The target is a bacterial DUF2284 domain-containing protein.

Target sequence: MIDRERLEKLFHEHGDLNYKWINPEDVVVSQWVRFKCMFGCEVYGTKGSCPPNVPSITECREFFKEYEHAVVFHFQQQFDNPDERHNWSKKLNLKLIDVEREVFLAGYQKAFLLFMDECAICQECTAVREECEHKKLSRPCPESLGVDVFTTVRKLGLPIEVLTEKTQVMNRYSFLLIE

Starting minibinder sequence: QTLDEFLRDGRGLRRVVRVLREEGMAAGHYELQAILARFPTPRQHRRIYPALHRTIREELGEAWFYTHQ

Predicted complex (target, then binder):
Amino acid sequence: MIDRERLEKLFHEHGDLNYKWINPEDVVVSQWVRFKCMFGCEVYGTKGSCPPNVPSITECREFFKEYEHAVVFHFQQQFDNPDERHNWSKKLNLKLIDVEREVFLAGYQKAFLLFMDECAICQECTAVREECEHKKLSRPCPESLGVDVFTTVRKLGLPIEVLTEKTQVMNRYSFLLIE
Amino acid sequence: QTLDEFLRDGRGLRRVVRVLREEGMAAGHYELQAILARFPTPRQHRRIYPALHRTIREELGEAWFYTHQ
Repeated sequence: MIDRERLEKLFHEHGDLNYKWINPEDVVVSQWVRFKCMFGCEVYGTKGSCPPNVPSITECREFFKEYEHAVVFHFQQQFDNPDERHNWSKKLNLKLIDVEREVFLAGYQKAFLLFMDECAICQECTAVREECEHKKLSRPCPESLGVDVFTTVRKLGLPIEVLTEKTQVMNRYSFLLIE
Repeated sequence: QTLDEFLRDGRGLRRVVRVLREEGMAAGHYELQAILARFPTPRQHRRIYPALHRTIREELGEAWFYTHQ
């Protein structure tokens, strides 16, 4: 039985994370997201945690079906340049990994974090999952596992918009699959 | 033709990007698969994807990557 009060304390203690409890069956997984990564993300093929180095869309759907409880974390931020966003995302993802670890230690052995943005632990990724020296910390982002973040969070009543300028206020999301 | 010659020439990837622009992502994916089959190793693919993205930037512009993410 999931102890939501205990987990909510953990979320508040780690920087008052803005979260919403969700049912993983409401997470939309789509092959279209894989095409968007391929043609729309310059990280594609450069990280062990990004396509094509991740499981198939079919396998990702089966993975989400193994869970009944998850949270979505919501982040809203604005940046003048890409370097500020990159550094912020890296620091945030490391904090979220600490949260995942605390949830694991609380007895949730299947706890699995989806990063906000791609893994940026290394200066240069080997792009070979088996050669990753940070397997305990590195996680895929939601889009890497085929999550249609726009459709998913809009269904949940959360804000998200397509960026028209790099400096626009953005709504970003991370997911923690719990059990 | 070697992968080095293919990438230096660039015409194959420009064709993928033209199909992407004119016919959509599924058609672009189909065209790209022929290239990936021709150069089938993961090491070769790690060279093809950055070249594809550079070609997209050159032909479609930088804005492509934040309006299609």

All structures and effects described here are computed predictions that no experiment has checked.

## Mutant H53Q

The starting design is the first reference. Its His53, in helix 4, hydrogen-bonds to the backbone of target Met38 and rests against target Glu42 and Tyr44. Can glutamine, another hydrogen-bond donor, do the same job in H53Q?

Prediction: The mutant scores far below the reference, and its placement on the target becomes uncertain. The flat histidine ring probably combines packing and hydrogen bonding in a way that a flexible amide cannot.

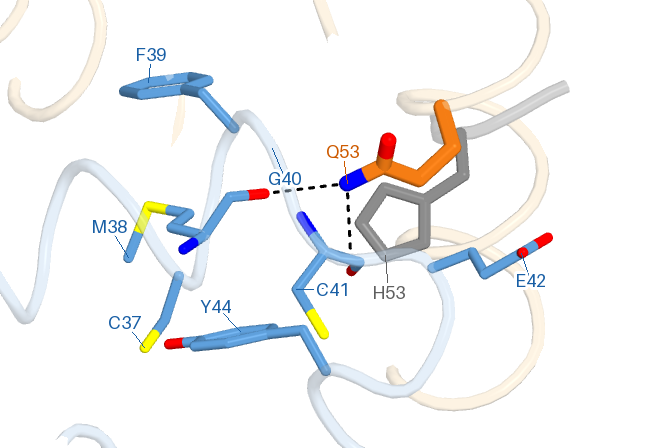
H53Q near target Met38, Glu42 and Tyr44, with the old side chain in gray, the new one in orange and target residues in blue. The close-ups each come from a single predicted structure, whose polar contacts are dashed; a bond that most other predictions lack is treated as absent in the text.

## Mutant T67S

Binder Thr67, in helix 5, only grazes target Val162 and Leu163. What happens when T67S removes its methyl group?

Prediction: The two designs come out about level. Serine brushes the same residues, so the methyl seems to contribute little. The reference keeps threonine.

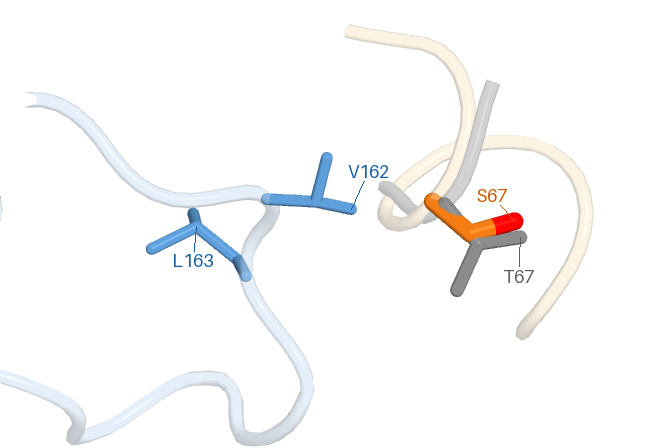
T67S beside target Val162 and Leu163.

## Mutant W64M

Also in helix 5, binder Trp64 hydrogen-bonds to the backbone of target Phe39. How does the smaller, flexible side chain of W64M fare?

Prediction: Binding is predicted to be much weaker, with no reliable binding position. Methionine lacks both tryptophan's ring NH and its broad surface, and either loss could matter.

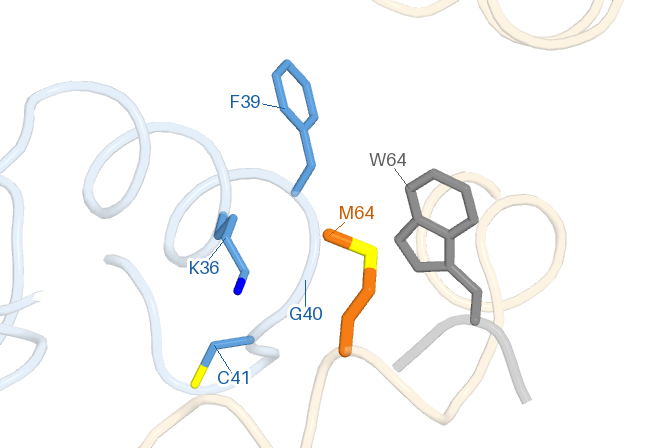
W64M, overlaid on the reference pose, near target Lys36, Phe39, Gly40 and Cys41.

## Mutant E62N

Binder Glu62, in helix 5, lies against target Lys166 and forms a salt bridge with it. What does the shorter, neutral side chain of E62N do?

Prediction: This mutant comes out behind, and the model is unsure where it docks. Losing the attraction to the lysine is a plausible cause.

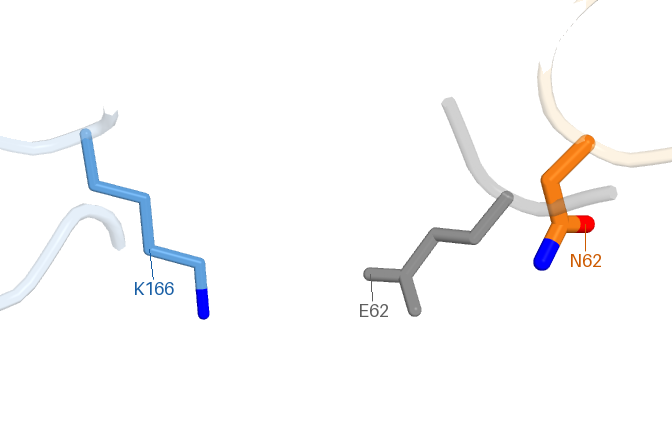
E62N beside target Lys166.

## Mutant Y66L

Tyr66, in the binder's helix 5, contacts a target loop at Thr164, Glu165 and Lys166. How does Y66L, trading the aromatic ring for a branched hydrocarbon, compare?

Prediction: It scores above the reference and takes its place. Leucine keeps those contacts and adds target Leu163, suggesting that a compact nonpolar group fits this loop better.

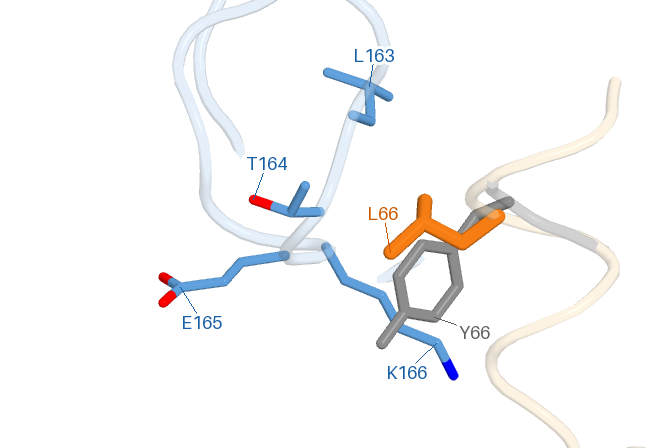
Y66L beside the target loop from Leu163 to Lys166.

## Mutant F65W

Next door, binder Phe65 sits against target Gly40 and Glu42. What follows when F65W enlarges the ring?

Prediction: The mutant falls far behind, and no pose is predicted with confidence. Glycine lets a ring approach the target backbone closely, and this spot may have no room for a larger one.

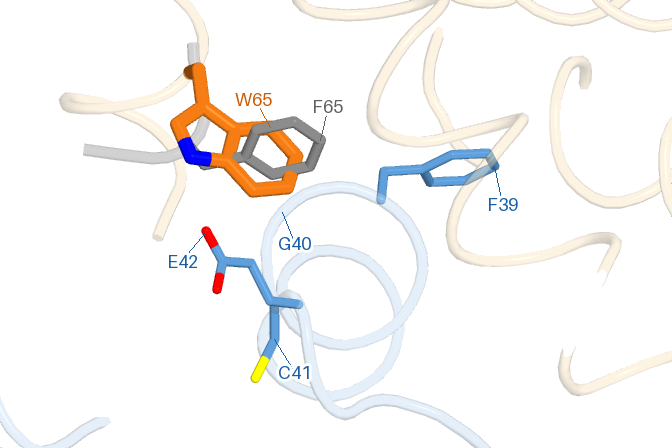
F65W near target Phe39, Gly40, Cys41 and Glu42.

## Mutant L32M

In helix 3, binder Leu32 touches target Met38. Does the longer, unbranched side chain of L32M change anything?

Prediction: The mutant is predicted to bind more tightly and becomes the reference. Met32 reaches target Phe39 as well as Met38, probably because it can bend along this hydrophobic surface.

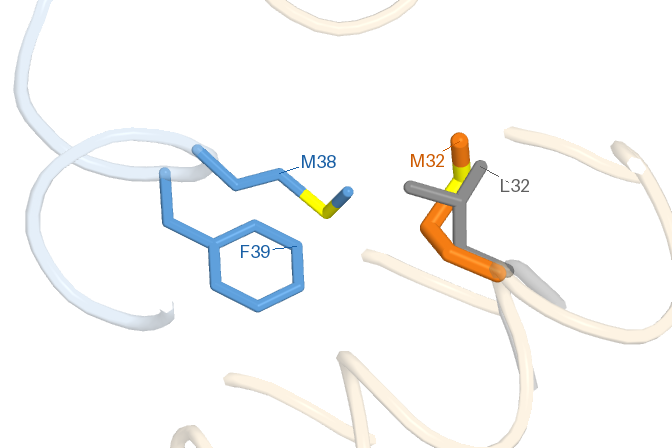
L32M beside target Met38 and Phe39.

## Mutant Q69L

The binder's last residue, Gln69, makes only glancing contact with target Lys36 and Gly40. What is the effect of making it nonpolar with Q69L?

Prediction: Predicted binding is weaker, so glutamine stays. Leucine settles against target Gly40 and Cys41, and binder Thr67 moves onto target Val162. These added contacts do not explain the decline.

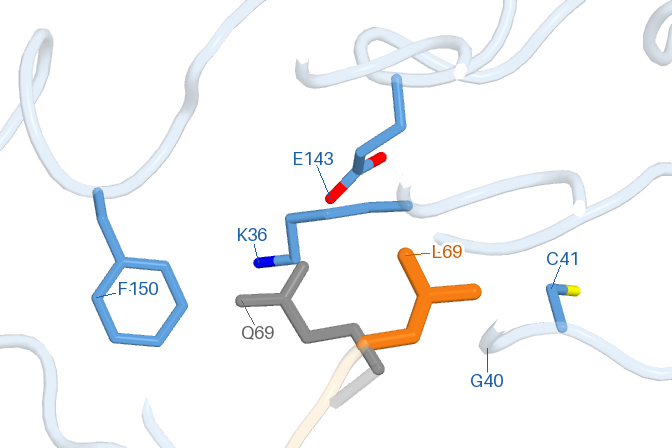
Q69L among target Lys36, Gly40, Cys41, Glu143 and Phe150.

## Mutant F65R

Binder Phe65 covers target Gly40 and the negatively charged Glu42. How does a positive charge, introduced by F65R, work here?

Prediction: The mutant scores well below the reference. Arg65 forms a salt bridge with Glu42 but leaves Gly40. Binder Trp64 now leans on target Phe39 without its hydrogen bond, and binder Leu66 loses target Leu163 and Glu165. Together with F65W, this suggests that phenylalanine's particular shape keeps helix 5 seated.

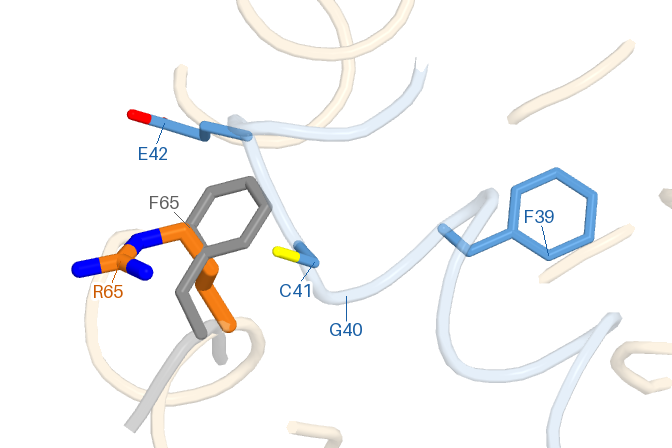
F65R near target Phe39, Gly40, Cys41 and Glu42.

## Mutant R57Q

From helix 4, binder Arg57 makes a salt bridge with target Glu42. Can a neutral polar residue stand in, as in R57Q?

Prediction: This design is predicted to bind more weakly. Gln57 has no lasting contact with the target, probably because it lacks arginine's charge and reach.

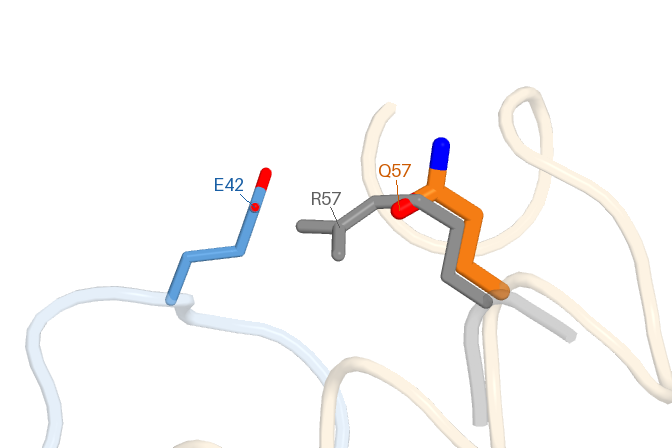
R57Q beside target Glu42.

## Mutant R57M

R57M replaces the same binder arginine, the partner of target Glu42, with a long nonpolar chain. How does that compare?

Prediction: It also comes out behind. Met57 merely brushes Glu42, and a salt bridge regained between binder Glu62 and target Lys166 does not compensate. Both substitutions point to a need for positive charge, so Arg57 stays.

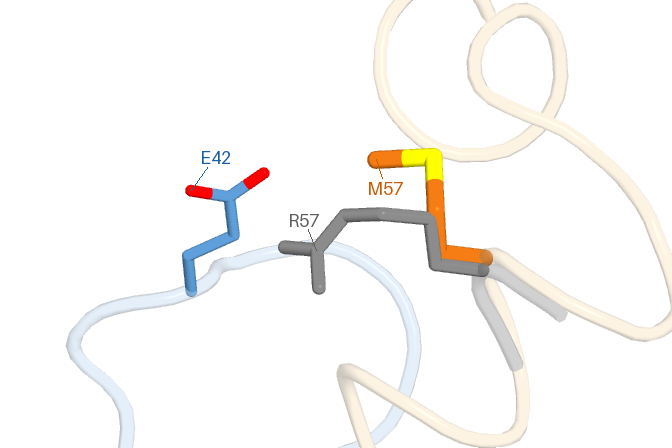
R57M beside target Glu42.

## Mutant L66Q

Binder Leu66 rests on target Leu163, Thr164 and Glu165. Since that stretch is partly polar, what does the amide of L66Q do?

Prediction: Predicted binding weakens, and Gln66 keeps no consistent hold on the target. The loop appears to offer mainly a surface for nonpolar packing, which leucine uses better than glutamine or tyrosine.

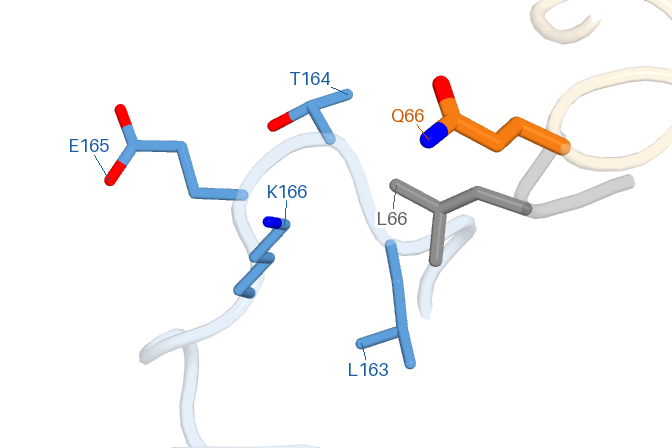
L66Q beside the target loop from Leu163 to Lys166.

## Mutant G28A

Gly28, in the binder's helix 3, hardly reaches target Phe39. What difference does the added methyl group of G28A make?

Prediction: The mutant comes out ahead and is the new reference. Ala28 packs against Phe39, probably filling a small gap. Alanine also favors helices more than glycine does, which may help.

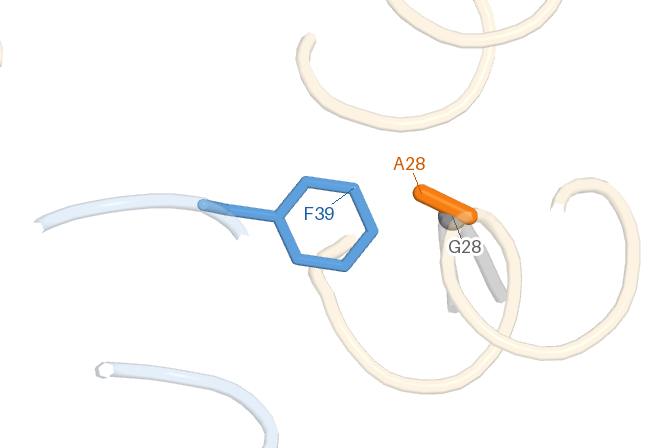
G28A beside target Phe39.

## Mutant L20A

Binder Leu20 meets target Phe39 from helix 2. How does L20A, which trims it to alanine, affect the design?

Prediction: It is predicted to bind far more weakly. Ala20 loses touch with the target, and although binder Val16 now contacts Phe39, a gap probably remains in the hydrophobic enclosure around that ring.

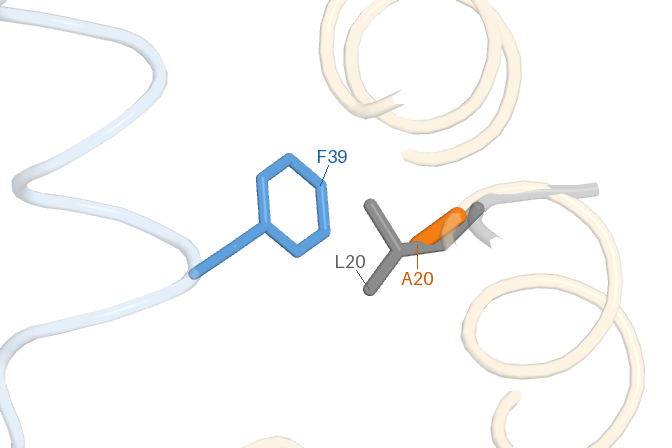
L20A beside target Phe39.

## Mutant Y30R

Binder Tyr30, in helix 3, has no persistent contact with the target. Does Y30R matter?

Prediction: Predicted binding is stronger, and the substitution is carried forward. Arg30 makes no lasting target contact either, so the contacts offer no explanation. An effect on the binder's own helix or overall charge is possible.

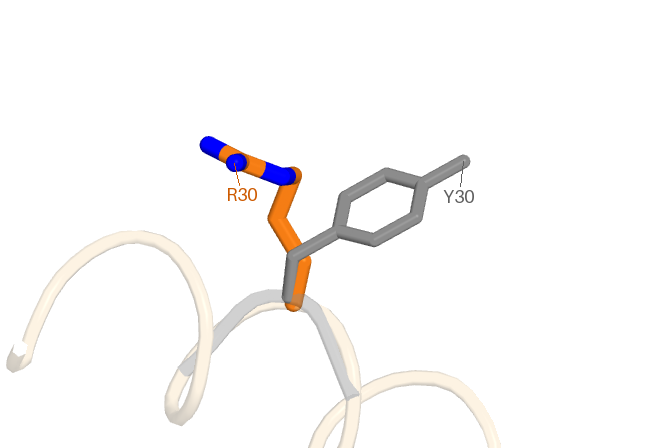
Y30R, with no target residue close enough to be drawn.

## Mutant A26H

Binder Ala26, also in helix 3, lies against target Phe35. What happens when A26H puts a ring there?

Prediction: The mutant scores about the same as the reference, which keeps alanine. His26 still contacts Phe35, so the position seems to have room for more bulk without rewarding it.

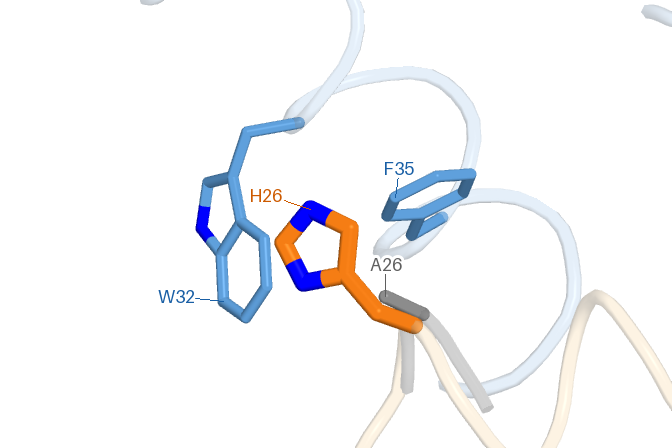
A26H near target Trp32 and Phe35.

## Mutant L20H

L20H exchanges binder Leu20, which lies against target Phe39, for a polar ring of similar size. How does histidine pair with the phenylalanine?

Prediction: The design lands far behind. His20 does touch Phe39, while binder Val16 gains Phe39 and binder Phe65 gains target Cys41. However, binder His29 loses Phe39 and binder His53 loses target Tyr44. Taken with L20A, this suggests that the site needs both leucine's bulk and its nonpolar character.

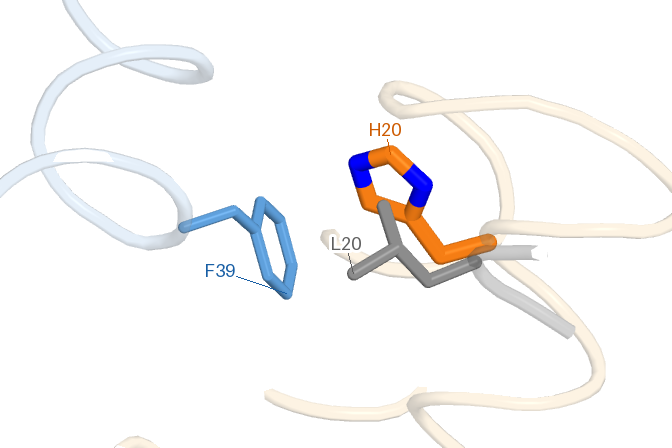
L20H beside target Phe39.

## What this target wants

The best design carries G28A/Y30R/L32M/Y66L. It scores far above the starting design, and its interface is predicted with confidence.

Final sequence: QTLDEFLRDGRGLRRVVRVLREEGMAAAHREMQAILARFPTPRQHRRIYPALHRTIREELGEAWFLTHQ

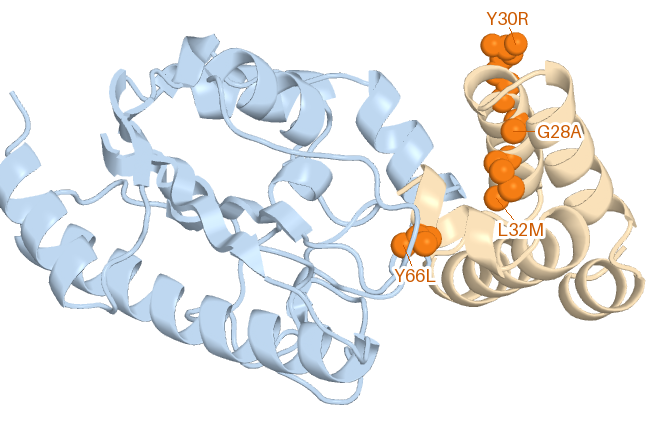
The final complex, with the target in pale blue, the binder in pale orange and the side chains that differ from the start as orange spheres.

Above all, the predictions favor a close, largely nonpolar enclosure for target Phe39, built from binder Leu20, Met25, Ala28, His29, Met32, Leu52 and Ile56. Of the residues compared, leucine does best at 20, alanine at 28 and methionine at 32. Binder Met25 also contacts target Trp32, Phe35 and Lys36, and binder Tyr49 covers target Tyr44, Gly45 and Pro52, though neither was varied.

Around this core, the predictions favor binder His53 and Trp64 for hydrogen bonds to the target backbone at Met38 and Phe39, and Arg57 for pairing with target Glu42. Binder position 65 suits a phenyl ring over target Gly40, and position 66 a compact hydrophobic side chain against target Leu163 to Lys166.

Glutamate is preferred to asparagine at binder position 62, although its salt bridge is absent from the final model. Glutamine is preferred to leucine at 69, where the binder's backbone ends up hydrogen-bonded to target Lys36. Arginine is favored at 30 for unclear reasons, while positions 26 and 67 tolerate the substitutions tried.

The predictions argue against shrinking binder Leu20 or making it polar, replacing the rings of His53 or Trp64 with flexible chains, neutralizing Arg57, and putting a polar amide at 66. They also disfavor a larger or charged side chain at 65, even one that gains a salt bridge.